The target is a SpoIIAA-like protein from the Bacteroidota/Chlorobiota group: METKDEKAKETKFTYEFDEQTGILFKYYFGPVSLKSLTSSWDDAIAKQLIPANTKGFILDYRKGSLQIGLNEFTAIPEYYKSHPEIFENKKIAIIVDKPREIVVPMLVREQDSGYESKPFATVEAAKQWILESR

The starting binder is a nanobody: QVQLQESGGGLVQPGGSLRLSCAASGGTIKKDVMSWVRQAPGEGREWVSSISRTGSIKFYADSVKGRFTIARDNVKNTLYLLMDSLKSDDTAVYYCAKLTLTLDSSPDIHWGQGTQVTVSS

Co-folded model of the target and the binder:
């Protein structure tokens, strides 16, 4: 059953775990609201997509567009802090390549507690940063 | 209405140094993420560096990391870019940009006038 009436651009998240580095990659596609961002993590937890031996996270925002405003962004660090079984003592690298998309990661970074987040222009730099922690 | 005016550009030989300033007037920048963006002839704008509201977090494009230093002075309402070990590929107009997160989740960008940096022997 196929209809041609609803091929709107959709929000999507995909996950890839690199066994060699222990890094969980999360890829962001389309418009990303606060609600979709937090429920994507809830879904990943429920589906056990985050291995217990995860050493760090690379969140690739390059194909996504953040729709998270001034009154909303603090919910992101609060989400990470409320899930210490996943994020405590972890490095969370964010890949961004557009000036408009760097604002939220920079604001979130200023409120990090118990984990550390940082934006990067390339995946290579992000991996290096995560793995230097030993 | 905030206005941003860059200064400190000029002609410099490869390996040289420059210090760019971006003075803000008509409003404060202390509550905003600030960025430097450059545009080489015939190319689109390329992000160079960003700095958090307090200056505690600095972020650089890989092409300038280790050579450029971003800084801000919120008392003087000024943004800086220290550029060392300049190369011909750094030749561009450099713009200061004020990035304001809005309630509708689209960052508003206020651009400066730009200052020319030319690295040539």
């Amino acid at each position: 059953m196929e209809t041609k009436d609803e091929k709107a651009k959709e929000t999507k998240f995909t996950y890839e775990f690199d066994e060699q580095t222990g890094i969980l990659f999360k890829y962001y596609f389309g418009p990303v609201s606060l609600k979709s961002l937090t429920s994507s993590w809830d879904d990943a937890i429920a589906k056990q997509l985050i291995p217990a031996n995860t050493k760090g996270f690379i969140l690739d925002y390059r194909k996504g567009s953040l729709q998270i405003g001034l009154n909303e962004f603090t919910a992101i660090p609060e989400y990470y802090k409320s899930h210490p079984e996943i994020f405590e003592n972890k490095k969370i690298a964010i890949i961004v390549d557009k000036p408009r998309e760097i604002v939220v990661p920079m604001l979130v970074r200023e409120q990090d507690s118990g984990y550390e987040s940082k934006p990067f222009a390339t995946v290579e730099a992000a991996k290096q940063w995560i793995l230097e922690s030993r | 209405q905030v206005q941003l005016q860059e200064s400190g550009g000029g002609l410099v030989q490869p390996g040289g140094s420059l210090r760019l300033s971006c003075a803000a007037s008509g409003g404060t920048i202390k509550k905003d993420v600030m960025s430097w963006v450059r545009q080489a002839p015939g190319e689109g704008r390329e992000w160079v560096s960003s700095i958090s509201r307090t200056g505690s977090i600095k972020f650089y494009a890989d092409s300038v990391k280790g050579r450029f230093t971003i800084a801000r002075d919120n008392v003087k309402n000024t943004l800086y870019l220290l550029m060392d070990s300049l190369k011909s590929d750094d030749t561009a107009v450099y713009y200061c940009a004020k990035l304001t997160l809005t309630l509708d989740s689209s960052p508003d960008i206020h651009w400066g006038q730009g200052t020319q940096v030319t690295v040539s022997s």

The site centres on the target's helical stretch from P99 to E110, where hydrophobic I102, V103, V104, M106 and L107 lie between charged residues. Target residues L66 to F73 form one flank, and V96 to K98 and P119 to T122 form the other.

Residues are numbered sequentially along each chain, without an antibody numbering scheme. All structures and outcomes here are computed, and none has been measured. Each variant is built on and compared with the template, the best design so far.

The first variant is L101Y in CDR3, where leucine rests against target G69, L70, V103, V104 and L107. It is expected to reduce affinity. Tyrosine keeps those neighbours and adds a hydrogen bond to the backbone of target I68, so the cost may lie in fitting a larger, more polar ring into a hydrophobic patch.

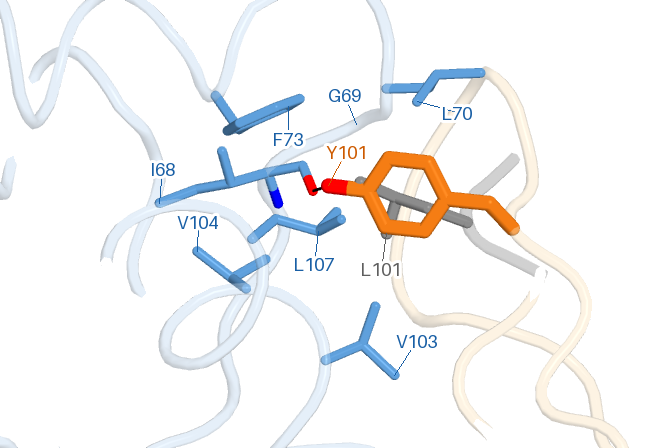
L101Y, with the old side chain in gray, the new one in orange, and target residues including I68, L70, V104 and L107 in blue. Here and below, any dashes link polar atoms that lie close in one sampled model; some don't hold up in repeat predictions, and the text doesn't count them.

I51V/P107V alters a CDR2 residue that grazes target M106 and a CDR3 proline that lies against target R100 and V103. It comes out far ahead in the prediction and becomes the template. Both valines keep the old contacts, including the backbone hydrogen bond from position 107 to target R100, while binder V33 gains target V103 and binder W47 gains target K98. The nanobody may settle more snugly, but neither substitution can be credited alone.

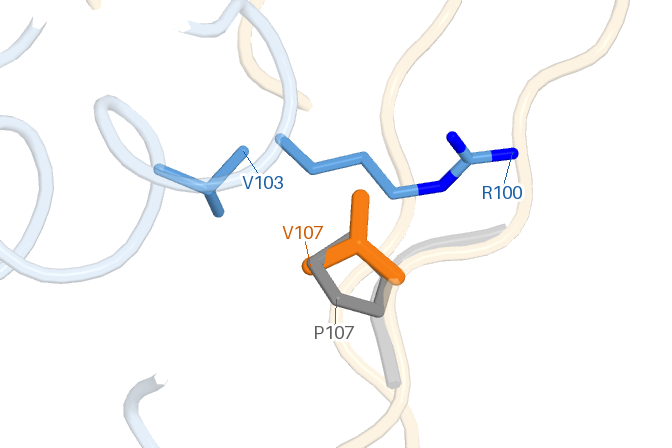
P107V beside target R100 and V103.

S50V/I57Q changes two CDR2 residues: S50 touches target I102 and M106, and I57 touches target R109. The predicted effect is negative. Q57 adds a hydrogen bond to the backbone of target M106 and V50 keeps the serine's partners, but binder R53 loses its backbone hydrogen bond to target E110. Either substitution could be responsible.

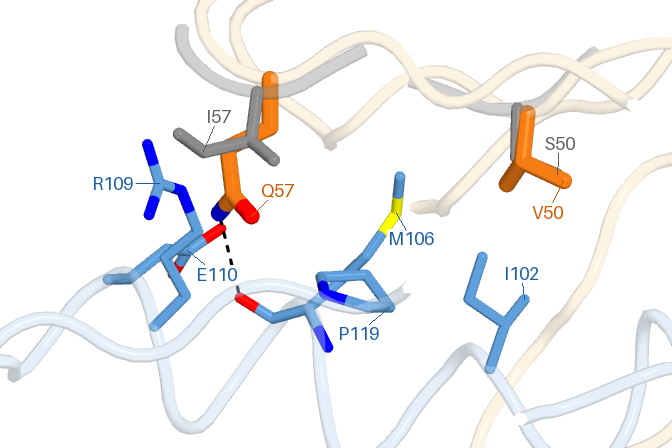
S50V and I57Q with target I102, M106 and R109.

S50V alone replaces the same serine beside target I102 and M106. This variant comes out behind in the prediction. Valine meets the same residues, but contacts shift around it, and binder F59 loses target I102. A branched side chain probably crowds a spot that suits serine.

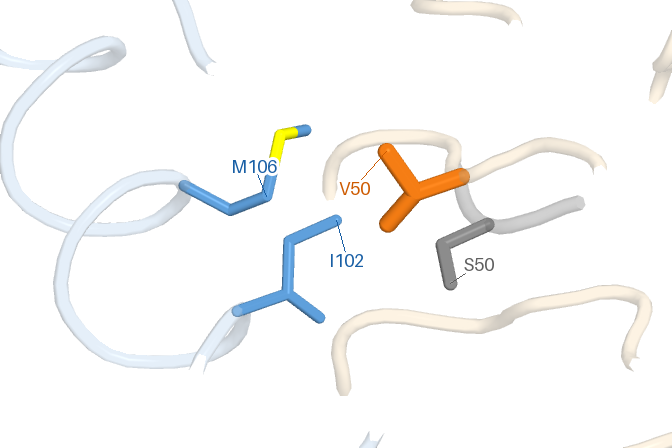
S50V next to target I102 and M106.

L101T shortens the leucine that, in this template, contacts target G69, L70, V104 and L107. It is predicted to be very damaging. Threonine reaches only target G69 and L70, which suggests that this position needs enough hydrophobic length to bridge the target's loop and helix.

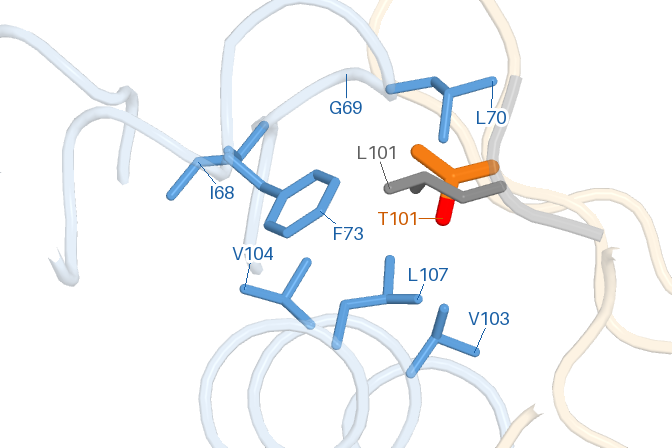
L101T among target G69, L70, V104 and L107.

I57Q alone replaces the isoleucine leaning on target R109. It is expected to enhance affinity and is carried forward in the template. Glutamine retains that contact, lies against target M106 and hydrogen-bonds to its backbone, a plausible source of the gain. This also points to S50V as the burden in the earlier pair.

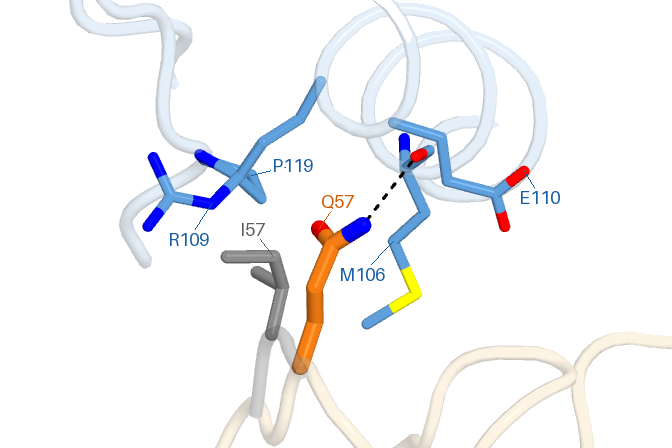
I57Q with target M106, R109 and E110.

Q57Y/L101W puts aromatics in place of that glutamine and of the leucine spanning target L70 and L107. The predicted effect is strongly negative. No reliable binding arrangement emerges, so there are no new contacts to read. Tryptophan may be too bulky, and tyrosine may forfeit the glutamine's hydrogen bond.

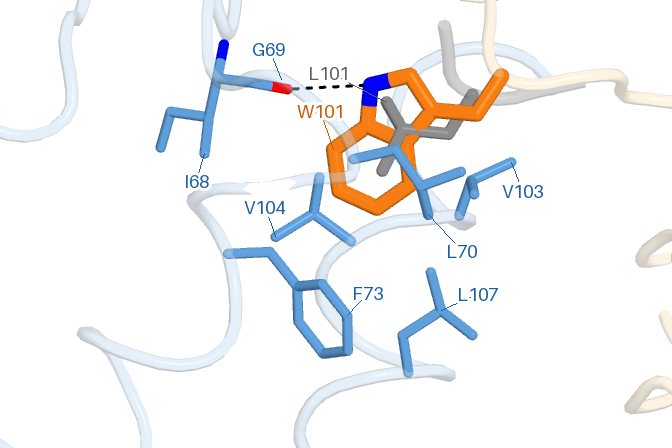
L101W with target L70, F73, V104 and L107.

I109E places an acid where a CDR3 isoleucine rests on target R100. It is predicted to be tolerated, with no clear gain, and the template stays. Glutamate forms a salt bridge with that arginine, while binder S105 loses its hydrogen bond to target E72. The new charge pair may only repay the lost interactions and the cost of shedding water.

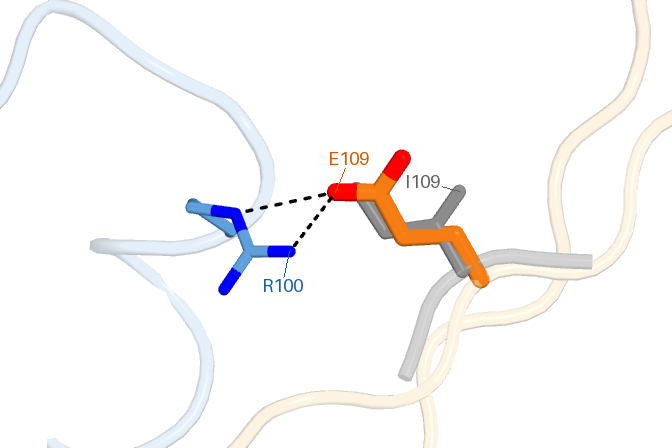
I109E beside target R100.

L99Q/S105F changes two CDR3 residues. L99 touches target P99 and V103, while S105 lies along target Q67 and I68 and hydrogen-bonds to target G69 and E72. Predicted affinity is about unchanged, so neither substitution is kept. Q99 adds a hydrogen bond to the backbone of target P99, and F105 trades the serine's hydrogen bonds for packing. Gains and losses may cancel.

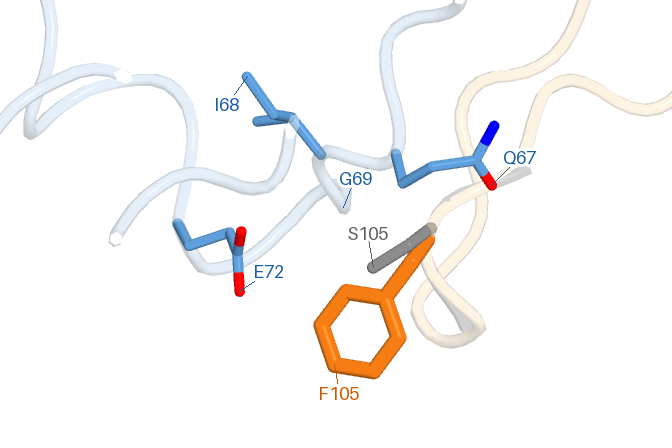
S105F along target Q67, I68, G69 and E72.

S35W enlarges a CDR1 serine that only brushes target P99. It is expected to reduce affinity sharply. The modelled complex has no dependable arrangement, perhaps because a position with little target contact can still lack room for tryptophan.

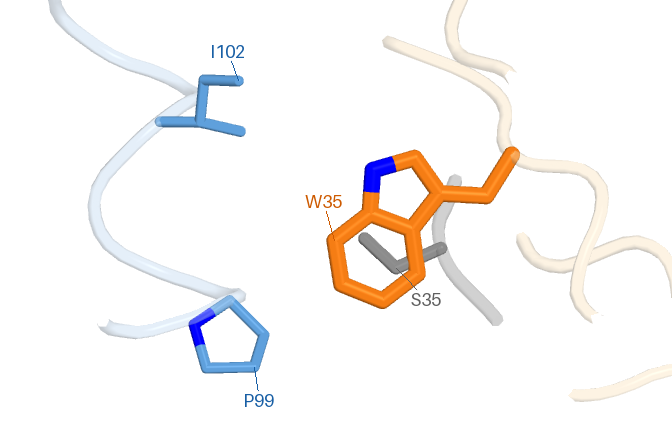
S35W near target P99 and I102.

L101N/S105N swaps in asparagine for both the leucine on the target's hydrophobic patch and the serine bonded to target G69 and E72. It comes out far behind in the prediction, and the nanobody's placement is uncertain. Losing the leucine is the likely cause, given L101T, though S105N may contribute.

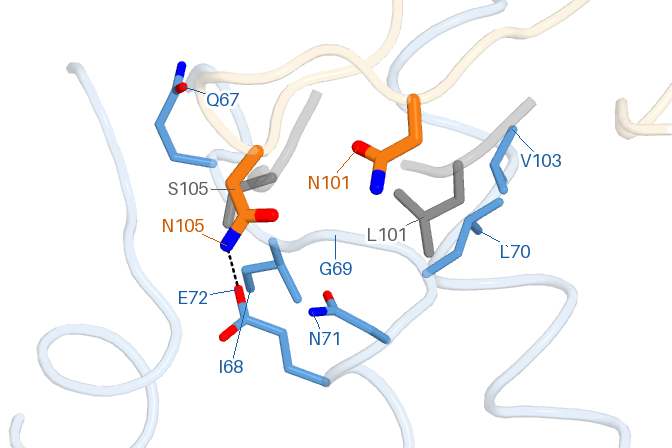
L101N and S105N with target Q67 to E72 and V103.

L103D changes a CDR3 leucine lying against target L70 and N71. The predicted effect is neutral, and the template is unchanged. Aspartate gives up target L70 but hydrogen-bonds to the backbone of target N71, apparently an even exchange.

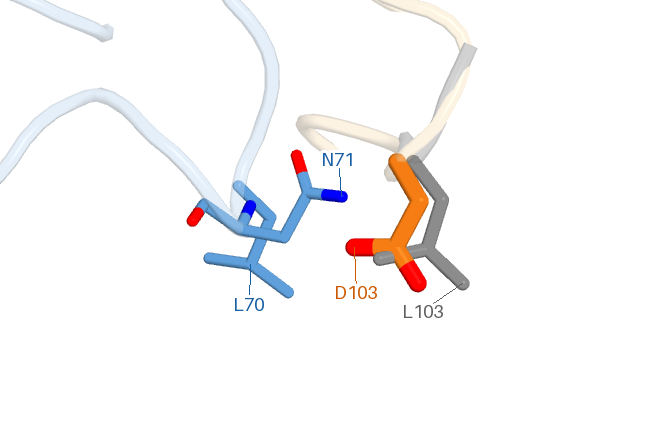
L103D beside target L70 and N71.

L103F/V107A enlarges that same leucine and trims the valine on target R100 and V103. The pair is predicted to be highly damaging. The nanobody shifts, leaving A107 against target P119 and F103 only just reaching target A125. A weaker anchor at 107, a bulkier residue at 103, or both could explain the move.

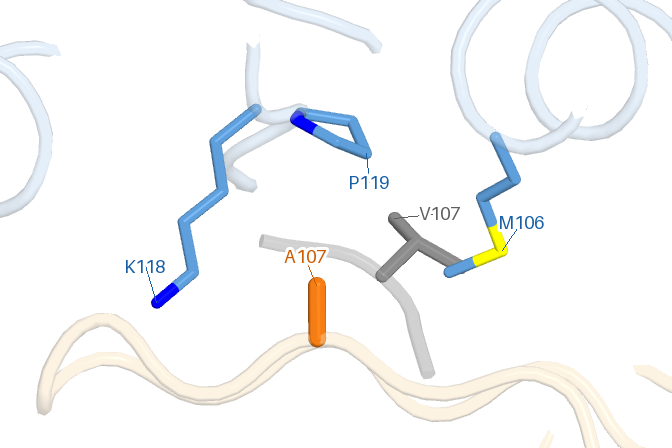
V107A with target M106, K118 and P119, the old binder overlaid on the new pose.

S52Y replaces a CDR2 serine that sits against target M106. The predicted effect is strongly negative, and the binder cannot be placed with any certainty. So close to the target's helix, there is probably no space for a ring.

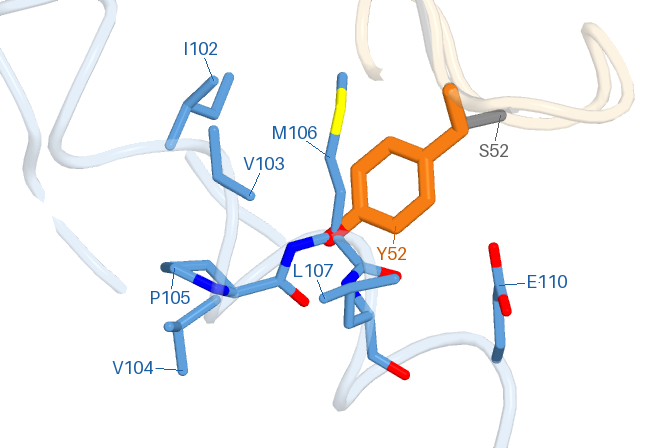
S52Y overlaid on the template's pose, with target I102 to L107 and E110.

S50V/R53F alters the serine touching target I102 and a CDR2 arginine that lies on target L107 and forms a salt bridge with target E110. It is expected to reduce affinity greatly. V50 adds contact with target M106, but F53 loses the salt bridge and scarcely reaches target L107. S50V was less harmful on an earlier template, so removing the arginine probably adds to the damage.

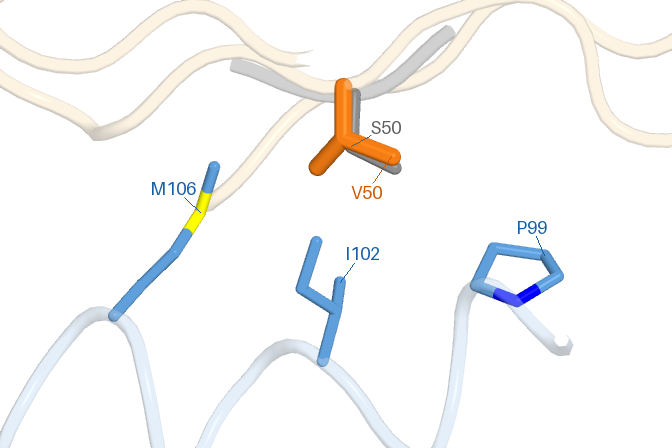
S50V with target P99, I102 and M106.

V51Y/V107Q replaces two valines, one skimming target M106 and the other set against target R100 and V103. It falls far behind in the prediction, with no trustworthy arrangement of the complex. Tyrosine might disturb the nanobody's own packing, or glutamine might suit target V103 poorly, but the two effects cannot be separated.

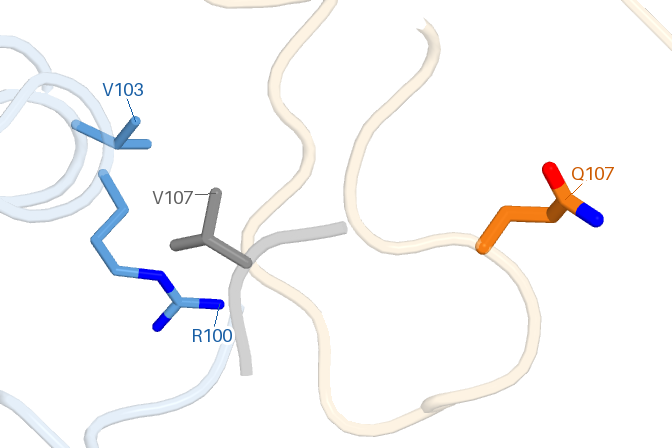
V107Q overlaid on the template's pose, beside target R100 and V103.

F59I/S105G removes a CDR2 ring that covers target V96, I102 and P119 to A121, along with the serine bonded to target G69 and E72. It is predicted to be tolerated but no better, and is not kept. I59 still meets target I102, P119 and F120, while G105 makes only faint contact. A smaller hydrophobe seems sufficient at 59, and the serine's hydrogen bonds appear dispensable.

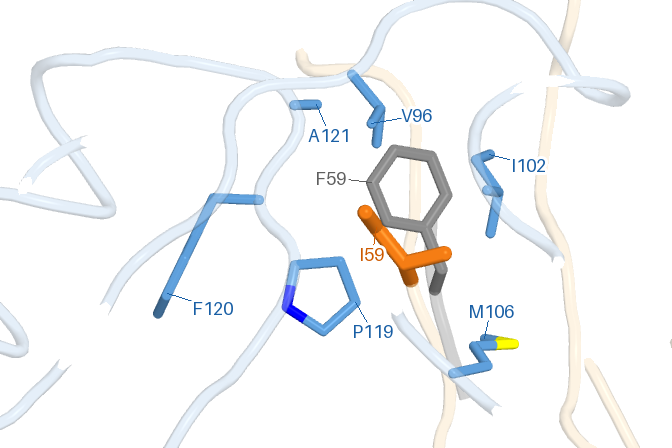
F59I with target V96, I102, P119, F120 and A121.

The best design overall is I51V/I57Q/P107V, which comes out far ahead of the start in the prediction and has a confidently modelled interface: QVQLQESGGGLVQPGGSLRLSCAASGGTIKKDVMSWVRQAPGEGREWVSSVSRTGSQKFYADSVKGRFTIARDNVKNTLYLLMDSLKSDDTAVYYCAKLTLTLDSSVDIHWGQGTQVTVSS

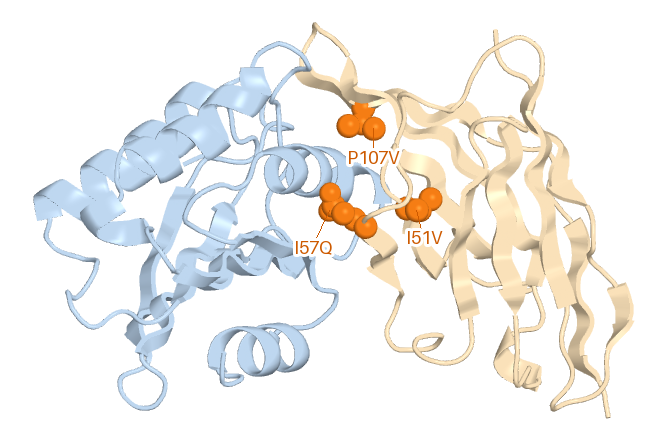
The final complex, with the target in pale blue, the binder in pale orange, and the side chains that differ from the start as orange spheres.

For this target, the predictions favor medium-sized hydrophobic side chains along the helix, with polar contacts near its end. Binder position 101 prefers leucine, which bridges target L70, V104 and L107 and fares better than threonine or tyrosine. Valine at binder 107 covers target R100 and V103 and is favored together with valine at 51. In CDR2, glutamine at 57 reaches the backbone of target M106, and arginine at 53 appears worth keeping opposite target E110.

The predictions are more permissive at binder positions 59, 99, 103, 105 and 109, where some changes are tolerated but a new hydrogen bond or salt bridge brings no clear gain. They favor keeping the small serines at binder 35, 50 and 52, so avoid added bulk there, and avoid polar or aromatic replacements at 101.